The target is a DinB superfamily protein from Bacillales.

Target sequence: MIHNVEEFAQFLDGLRKRTMKYVKVVPNSILEWKPAEDKFSTGDILRHLASSELMFLSVFEHGKWSYPGHESSKGDNIEEIIPYMEACHTRLMDGLLTLGNDLLEKKVPTLHGHEVSSWRIMMALTEHEIHHRGQLSTYLQMNGIEPPQIFGLKIEQVER

Starting nanobody (VHH), numbered sequentially along the chain: DVQLVESGGGLVQAGGSLGLSCAASGTKSGFNGMGWYRQAPGKQREMVATSVLGGNTKYADSAKGRFTISRDNAKNTVYLQMNSLKPEDTAVYYCNYIQLPSIDDVSFYWGQGTQVTVSS

Structure prediction before any mutation:
Amino acid sequence: MIHNVEEFAQFLDGLRKRTMKYVKVVPNSILEWKPAEDKFSTGDILRHLASSELMFLSVFEHGKWSYPGHESSKGDNIEEIIPYMEACHTRLMDGLLTLGNDLLEKKVPTLHGHEVSSWRIMMALTEHEIHHRGQLSTYLQMNGIEPPQIFGLKIEQVER
Amino acid sequence: DVQLVESGGGLVQAGGSLGLSCAASGTKSGFNGMGWYRQAPGKQREMVATSVLGGNTKYADSAKGRFTISRDNAKNTVYLQMNSLKPEDTAVYYCNYIQLPSIDDVSFYWGQGTQVTVSS
């Protein structure tokens, strides 16, 4: 369970910094690429990571699940997508720090209508970031781009 | 509808200082962010510094300790003070304005850019 919003915000910012290492190597040429017709494109993943931060903030601030979408109007090239991601992330950080520790036990609805303490939704936010970052890593590899090291170690370097 | 006017670029020797400004007009009320990005020839545009309404700031690692972003909210103007300039800071610097008056009303704007050239 999360006991301190300021520590959580620092942790989340660290997660996003790792994600941005992948984002920085995404070329414009793969933004519309998708592995199948019904899947997110590379650009959709990036815009979704940004828009989802506003969605989670709406839950924390207002108890409402409201998703802005991930259409190309939220950036149809990397030069537009990155500022959108930075703005959404900064707004989330400011919102968390403004709400402070009183947020942690505030009851908010899940997507299924159950009431939970907000710290559980904060945990879901971190899982969401990591999930899509892993997806992005796979998309890069499928397009012949080696994802940068974000942990400083590959598993092959660890002794069996 | 939003217009950005950048100024303050120019030629400066290594170790020198330069101040950039960007004024936004035609803006809406609500949450917004302003920032500076730069693009050197043959490179992707990269974030240098950002500031949001309410004073939170973020810097690229290459800018920390040398550059300072500040805002005048009454004038909707953002500034970038660049100190200890290096030849690798040579780039076109772009002002960015992001407007988030509501969760569903998101828009972003770019200035036309101002050249900064740092000679050795």
């Amino acid at each position: 369970m999360i006991h301190n919003v300021e520590e959580f915000a620092q942790f989340l910012d660290g997660l996003r910094k790792r994600t941005m290492k992948y984002v920085k190597v995404v070329p414009n040429s793969i933004l519309e690429w998708k592995p199948a017709e019904d899947k997110f494109s590379t650009g959709d993943i990036l815009r979704h990571l940004a828009s989802s931060e506003l969605m989670f903030l709406s839950v924390f601030e207002h108890g409402k699940w409201s998703y802005p979408g991930h259409e190309s109007s939220k950036g149809d090239n990397i030069e537009e997508i990155i500022p959108y991601m930075e703005a959404c992330h900064t707004r989330l950080m400011d919102g968390l720090l403004t709400l402070g520790n009183d947020l942690l036990e505030k009851k908010v609805p899940t997507l299924h209508g159950h009431e939970v303490s907000s710290w559980r939704i904060m945990m879901a936010l971190t899982e969401h970031e990591i999930h899509h970052r892993g997806q992005l890593s796979t998309y890069l590899q499928m397009n012949g781009i080696e994802p940068p090291q974000i942990f400083g170690l590959k598993i092959e370097q660890v002794e069996r | 509808d939003v217009q950005l006017v950048e100024s303050g670029g120019g030629l400066v020797q290594a170790g020198g200082s330069l101040g950039l400004s960007c004024a936004a007009s035609g803006t809406k009320s609500g949450f917004n962010g302003m920032g500076w990005y730069r693009q050197a020839p043959g490179k992707q545009r990269e974030m240098v510094a950002t500031s949001v309404l309410g004073g939170n700031t973020k810097y690229a690692d290459s800018a920390k300790g040398r550059f300072t972003i500040s805002r005048d909210n009454a004038k909707n103007t953002v500034y970038l003070q660049m100190n200890s300039l290096k030849p690798e800071d040579t780039a076109v610097y772009y002002c960015n304005y992001i407007q988030l008056p509501s969760i569903d009303d998101v828009s972003f704007y770019w200035g036309q850019g101002t050249q900064v050239t740092v000679s050795s």

All structures and binding outcomes described here are computed predictions, not measurements.

## Design 1: positions 96, 98, 104 and 108

The binder's CDR3 loop receives tyrosine in place of Asn96, leucine in place of Ile98, serine in place of Asp104 and leucine in place of Phe108. The combination is predicted to weaken binding, so the starting nanobody remains the parent sequence, the best so far and the basis for the next design.

In the parent, Asn96 rests on target Pro83, Ile98 on Pro83 and Ala87, and Phe108 on Lys74, Gly75 and Glu80, while Asp104 only grazes the surface. The mutant cannot be placed reliably on the target, and no single mutation can be blamed.

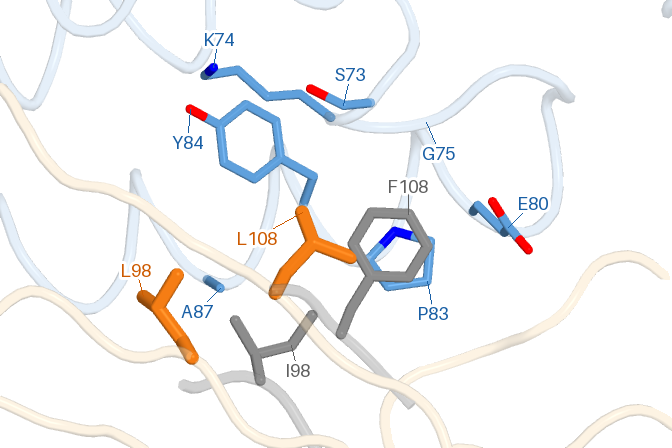
Leucine in place of binder Phe108 and Ile98, with old side chains gray, new ones orange, and target residues, including Glu80, Pro83 and Ala87, blue. These views use one predicted model apiece and draw its polar contacts as dashes; the text counts only contacts that most of the models share.

## Design 2: position 98

Serine in place of binder Ile98 is predicted to be deleterious and is dropped. Isoleucine covers target Pro83 and Ala87, a nonpolar patch on a helix, whereas serine yields no dependable complex. Its side chain is probably too small and polar to bury that patch.

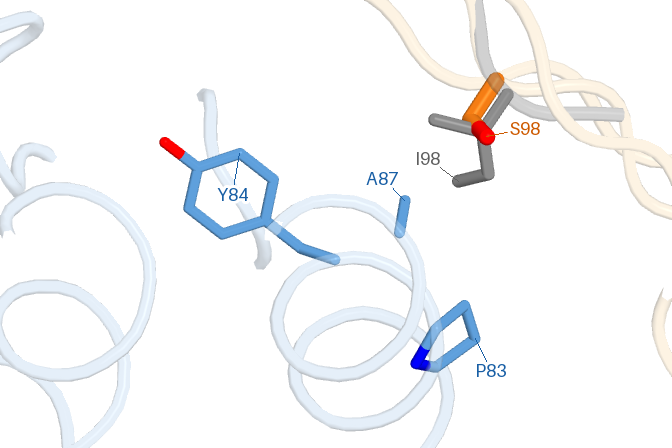
Serine in place of binder Ile98, with target Pro83, Tyr84 and Ala87.

## Design 3: position 103

Aspartate in place of binder Ile103 is predicted to strengthen binding and enters the parent sequence. Isoleucine lies against target Leu54, Ser66 and Pro68, while aspartate finds no lasting partner. The contacts do not explain the gain, but evidently a hydrophobic contact can be dispensable.

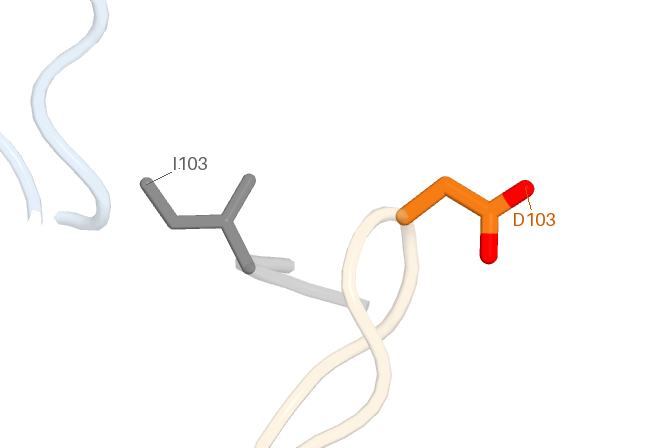
Aspartate in place of binder Ile103, with the old binder laid onto the new pose and no target residue near enough to draw.

## Design 4: position 106

With serine in place of binder Val106, predicted binding weakens, and the parent keeps valine. Valine sits against target Lys74 and Tyr84, which serine merely brushes.

Elsewhere, binder Leu100 trades target Tyr84 for Arg91 and binder Pro101 reaches target Leu54, but binder Lys58 and Asn96 lose their packing against target Glu86 and Pro83, respectively. Valine's methyl groups likely suit the tyrosine ring and lysine's hydrocarbon stem better than a hydroxyl does.

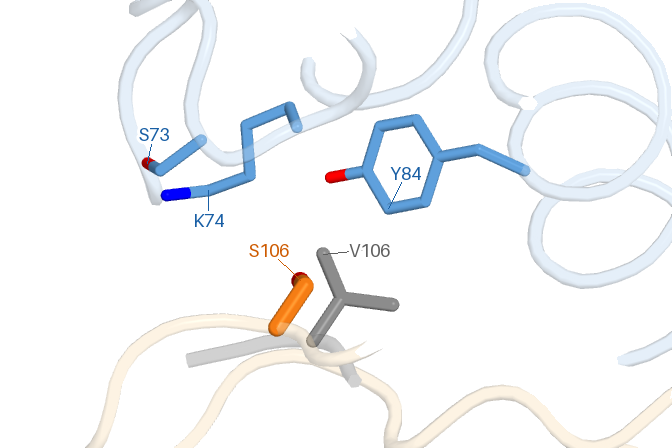
Serine in place of binder Val106, with target Ser73, Lys74 and Tyr84.

## Design 5: position 108

Glycine in place of binder Phe108 is predicted to be strongly deleterious and is discarded. The phenyl ring spans target Lys74, Gly75, Glu80 and Tyr84, and without it no reliable binding arrangement emerges. Glycine removes the side chain and loosens the backbone, and either effect could contribute.

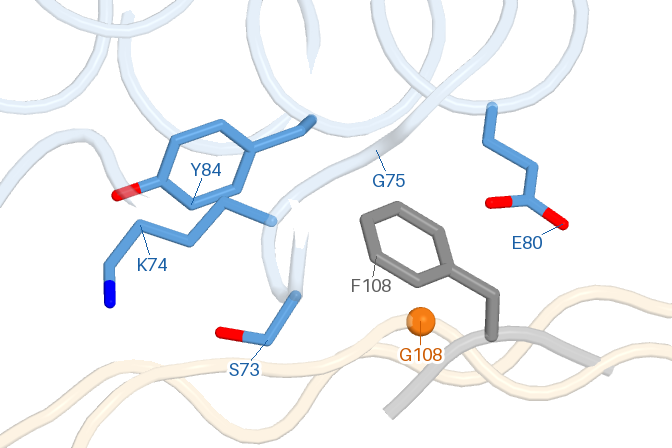
Glycine in place of binder Phe108, with target Lys74, Gly75, Glu80 and Tyr84.

## Design 6: position 108

Tyrosine in place of binder Phe108 is predicted to weaken binding greatly, so phenylalanine stays. Only a hydroxyl is added to the ring lying against target Lys74, Gly75, Glu80 and Tyr84, yet the binder's placement becomes uncertain. The site may lack room for the longer side chain.

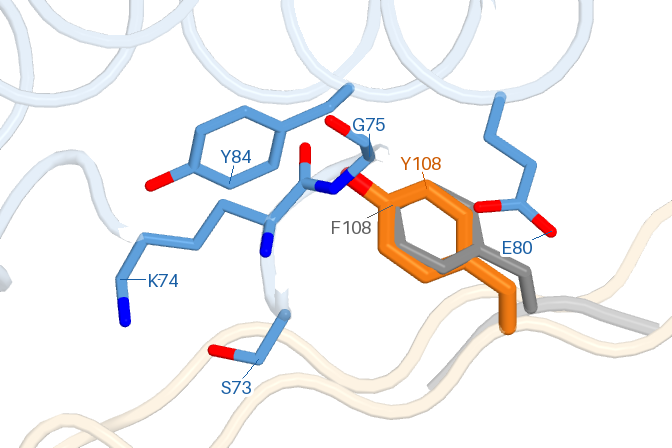
Tyrosine in place of binder Phe108, with target Lys74, Gly75, Glu80 and Tyr84.

## Design 7: position 105

Proline in place of binder Asp105 is predicted to be deleterious, leaving the parent unchanged. Aspartate hydrogen-bonds to target Ser73, whereas proline makes no persistent contact. The missing bond is a plausible cause, though proline's restricted backbone may also matter.

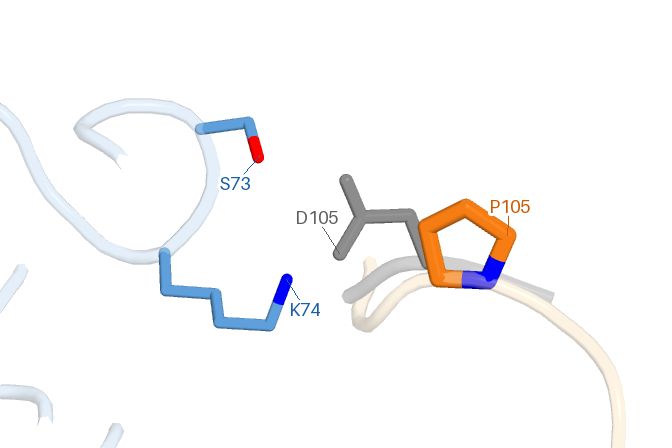
Proline in place of binder Asp105, with target Ser73 and Lys74.

## Design 8: position 102

This design has tryptophan in place of binder Ser102. It is predicted to weaken binding and is set aside. Serine has no regular partner, while tryptophan leans against target Ser58 and His62. These added contacts leave the loss unexplained: touching more surface does not guarantee a better design.

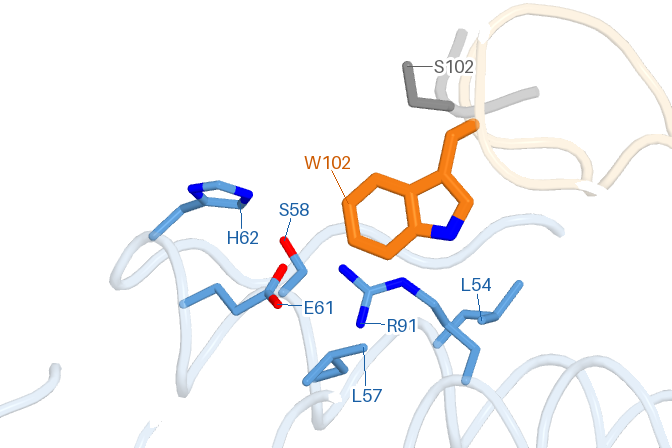
Tryptophan in place of binder Ser102, with target residues including Leu54, Ser58 and His62.

## Design 9: position 106

For isoleucine in place of binder Val106, the predicted effect is strongly deleterious, and valine is retained. Valine's fit against target Lys74 and Tyr84 gives way to a complex that cannot be modelled with confidence. Since serine also fares poorly, this site appears to need a side chain that is both nonpolar and compact.

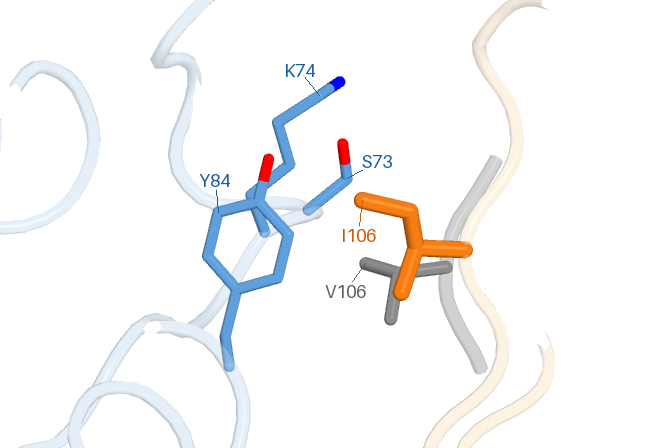
Isoleucine in place of binder Val106, with target Ser73, Lys74 and Tyr84.

## Design 10: position 98

Valine in place of binder Ile98 is predicted to be beneficial and joins Asp103 in the parent sequence. In the outgoing parent, isoleucine touches target Tyr84 and Ala87. Valine keeps these and adds Pro83.

Binder Leu100 also gains target Arg91, and binder Pro101 gains target Leu54 and Pro68, although binder Asn56 loses its hydrogen bond to target Asp94. Valine may let the loop settle better while preserving the nonpolar character that serine lacks.

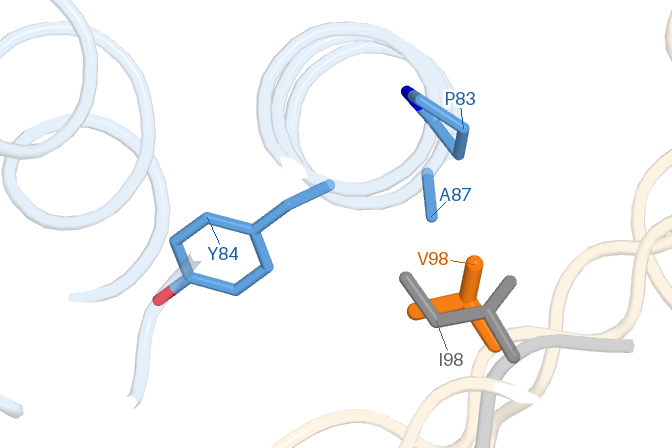
Valine in place of binder Ile98, with target Pro83, Tyr84 and Ala87.

## Design 11: position 106

Proline in place of binder Val106 is predicted to weaken binding and is not kept. Like valine, it contacts target Lys74 and Tyr84. However, binder Pro101 leaves target Leu54 and Pro68, even as binder Asn56 regains its bond to target Asp94. Proline is compact and nonpolar, but its backbone constraint may reshape the loop.

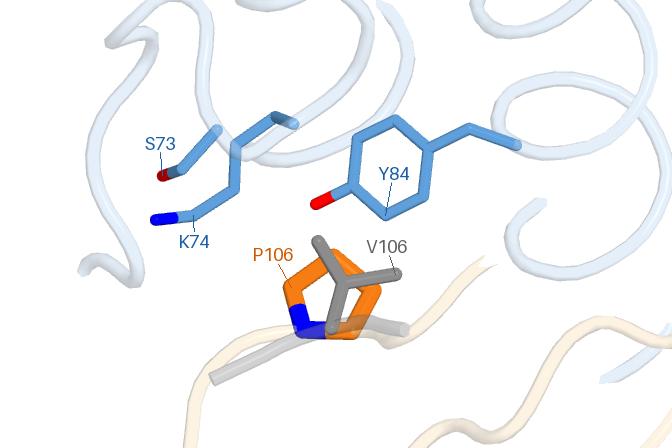
Proline in place of binder Val106, with target Ser73, Lys74 and Tyr84.

## Design 12: positions 31, 52, 96 and 108

The binder takes tryptophan in place of Phe31 in CDR1, threonine in place of Val52 in CDR2, and, in CDR3, tyrosine in place of Asn96 and histidine in place of Phe108. Together they are predicted to strengthen binding, and all pass into the parent sequence.

Trp31 keeps phenylalanine's contact with target Arg91, adds Thr90 and hydrogen-bonds to Asp94. Thr52 exchanges packing against target Thr90 for a bond to Asp94. Tyr96 still rests on target Pro83 and now bonds to its backbone. His108 gives up phenylalanine's broad packing for a bond to target Glu80.

Among other shifts, binder Asn56 bonds to target Asp94, while binder Val98 leaves target Pro83. Supplying hydrogen-bond donors to the target's carboxylates and backbone probably helps, but this design alone cannot apportion the credit.

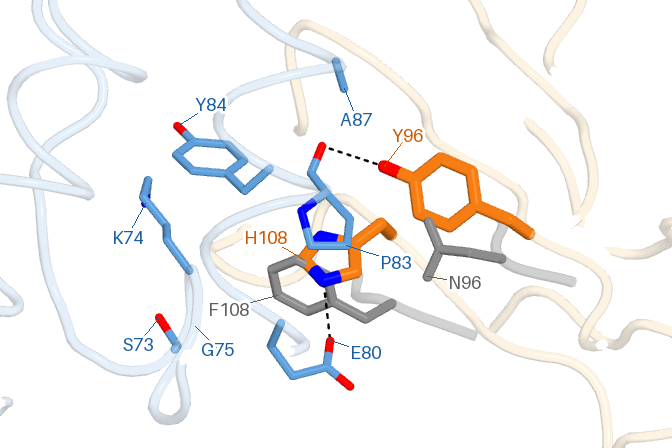
Histidine in place of binder Phe108 and tyrosine in place of binder Asn96, with target Glu80, Pro83 and Tyr84.

## Design 13: positions 56, 58, 105 and 108

Here the binder has serine in place of Asn56, threonine in place of Lys58, isoleucine in place of Asp105 and phenylalanine in place of His108. The set is predicted to be deleterious, and the parent stands.

Ser56 preserves the bond to target Asp94, but Thr58 loses lysine's hold on target Thr90. Ile105 forfeits the bond to target Ser73 and a salt bridge with Lys74, though it removes a like charge near Glu71. Phe108 lies against target Pro83 and Tyr84 instead of bonding to Glu80.

The binder shifts, and its Tyr96 and Trp110 lose their bonds to target Pro83 and Glu80, respectively. New contacts from binder Leu100 and Ser102 apparently cannot offset the combined losses.

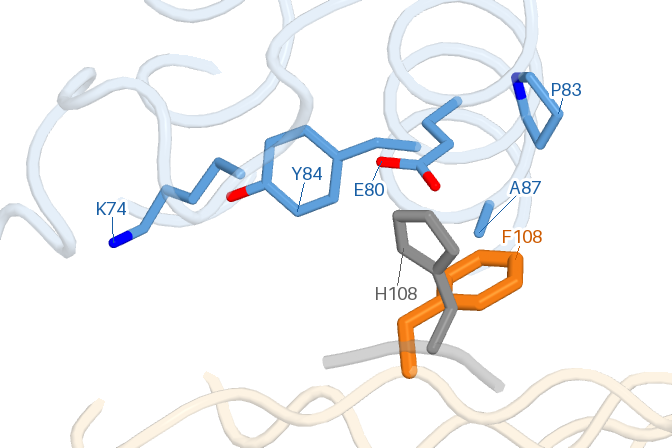
Phenylalanine in place of binder His108, with target Glu80, Pro83 and Tyr84.

## Design 14: positions 52, 96, 105 and 107

The binder mutations are aspartate in place of Thr52, asparagine in place of Tyr96, threonine in place of Asp105 and alanine in place of Ser107. Binding is predicted to weaken sharply, and none is adopted.

In the parent, Thr52, Tyr96 and Asp105 bond to target Asp94, Pro83 and Ser73, respectively, while Ser107 skims Tyr84. The mutant gives no trustworthy structure. Binder Asp52 might repel target Asp94, but that effect is not isolated.

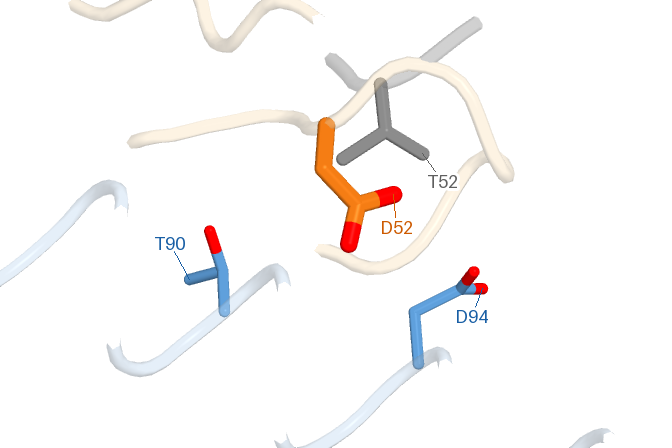
Aspartate in place of binder Thr52, with target Thr90 and Asp94.

## Design 15: position 31

Tyrosine in place of binder Trp31 is predicted to be strongly deleterious, so tryptophan remains. Tyrosine retains the contact with target Arg91 and the bond to Asp94, but loses Thr90, which binder Thr52 and Asn56 now touch.

Further off, binder Tyr96 loses its bond to target Pro83, and binder Val98 and Leu100 part from target Ala87 and Leu54, respectively. Tryptophan's larger ring may help seat the whole interface.

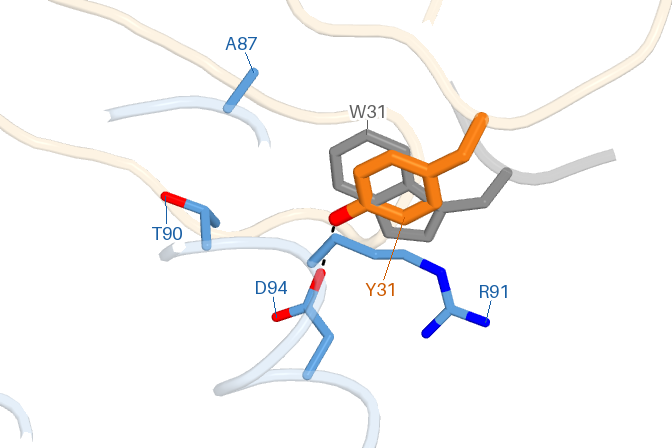
Tyrosine in place of binder Trp31, with target Thr90, Arg91 and Asp94.

## Design 16: position 96

Asparagine in place of binder Tyr96 is predicted to weaken binding greatly and is rejected. Tyrosine's packing and backbone bond at target Pro83 disappear, and binder His108 and Trp110 lose their bonds to target Glu80. A new salt bridge from binder Lys58 to target Asp13 does not appear to compensate. This reversal isolates Tyr96 as important in this parent, probably because its reach steadies neighbouring contacts.

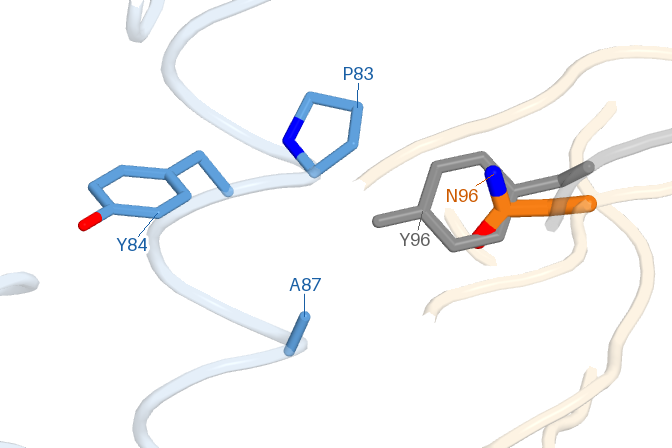
Asparagine in place of binder Tyr96, with target Pro83, Tyr84 and Ala87.

## What the target wants from a binder

Design 12 is the best overall, with predicted binding far better than at the start. It carries the mutations to Trp31, Thr52, Tyr96, Val98, Asp103 and His108, and its interface is modelled with confidence.

Final sequence: DVQLVESGGGLVQAGGSLGLSCAASGTKSGWNGMGWYRQAPGKQREMVATSTLGGNTKYADSAKGRFTISRDNAKNTVYLQMNSLKPEDTAVYYCYYVQLPSDDDVSHYWGQGTQVTVSS

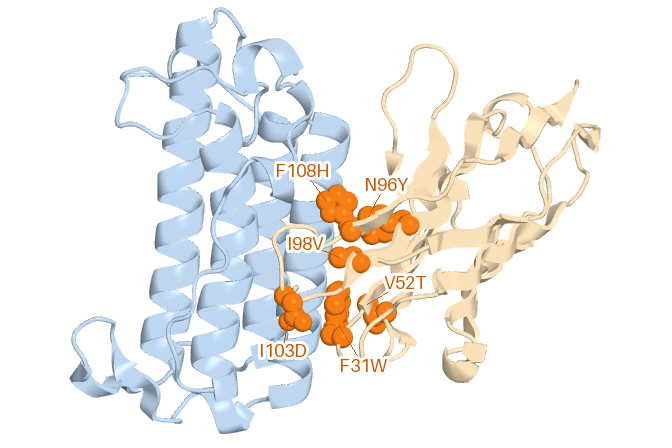
The final complex, with the target pale blue, the binder pale orange and side chains that differ from the start as orange spheres.

The predictions favor a binder that covers the target helix from Glu79 to Asp94, with hydrogen-bond donors at the acidic ends and nonpolar packing between them. At one end, binder Trp31, Thr52 and Asn56 bond to target Asp94, with binder Lys58 on nearby Thr90. At the other, binder His108 and framework Trp110 bond to target Glu80, and framework Gln39 to target Glu79.

In the middle, they favor tyrosine at binder position 96 against target Pro83 and a small hydrophobic valine at 98 against Ala87. Binder Leu100 bridges this helix and target Leu54. Aspartate at 105 suits target Ser73 and Lys74, valine is the best residue tried at 106, and aspartate is preferred to isoleucine at 103.

In the binder, the predictions argue against serine at 98 or 106, proline at 105 or 106, extra bulk at 102 or 106, and glycine or tyrosine at 108. They also disfavor shrinking Trp31 to tyrosine or Tyr96 to asparagine.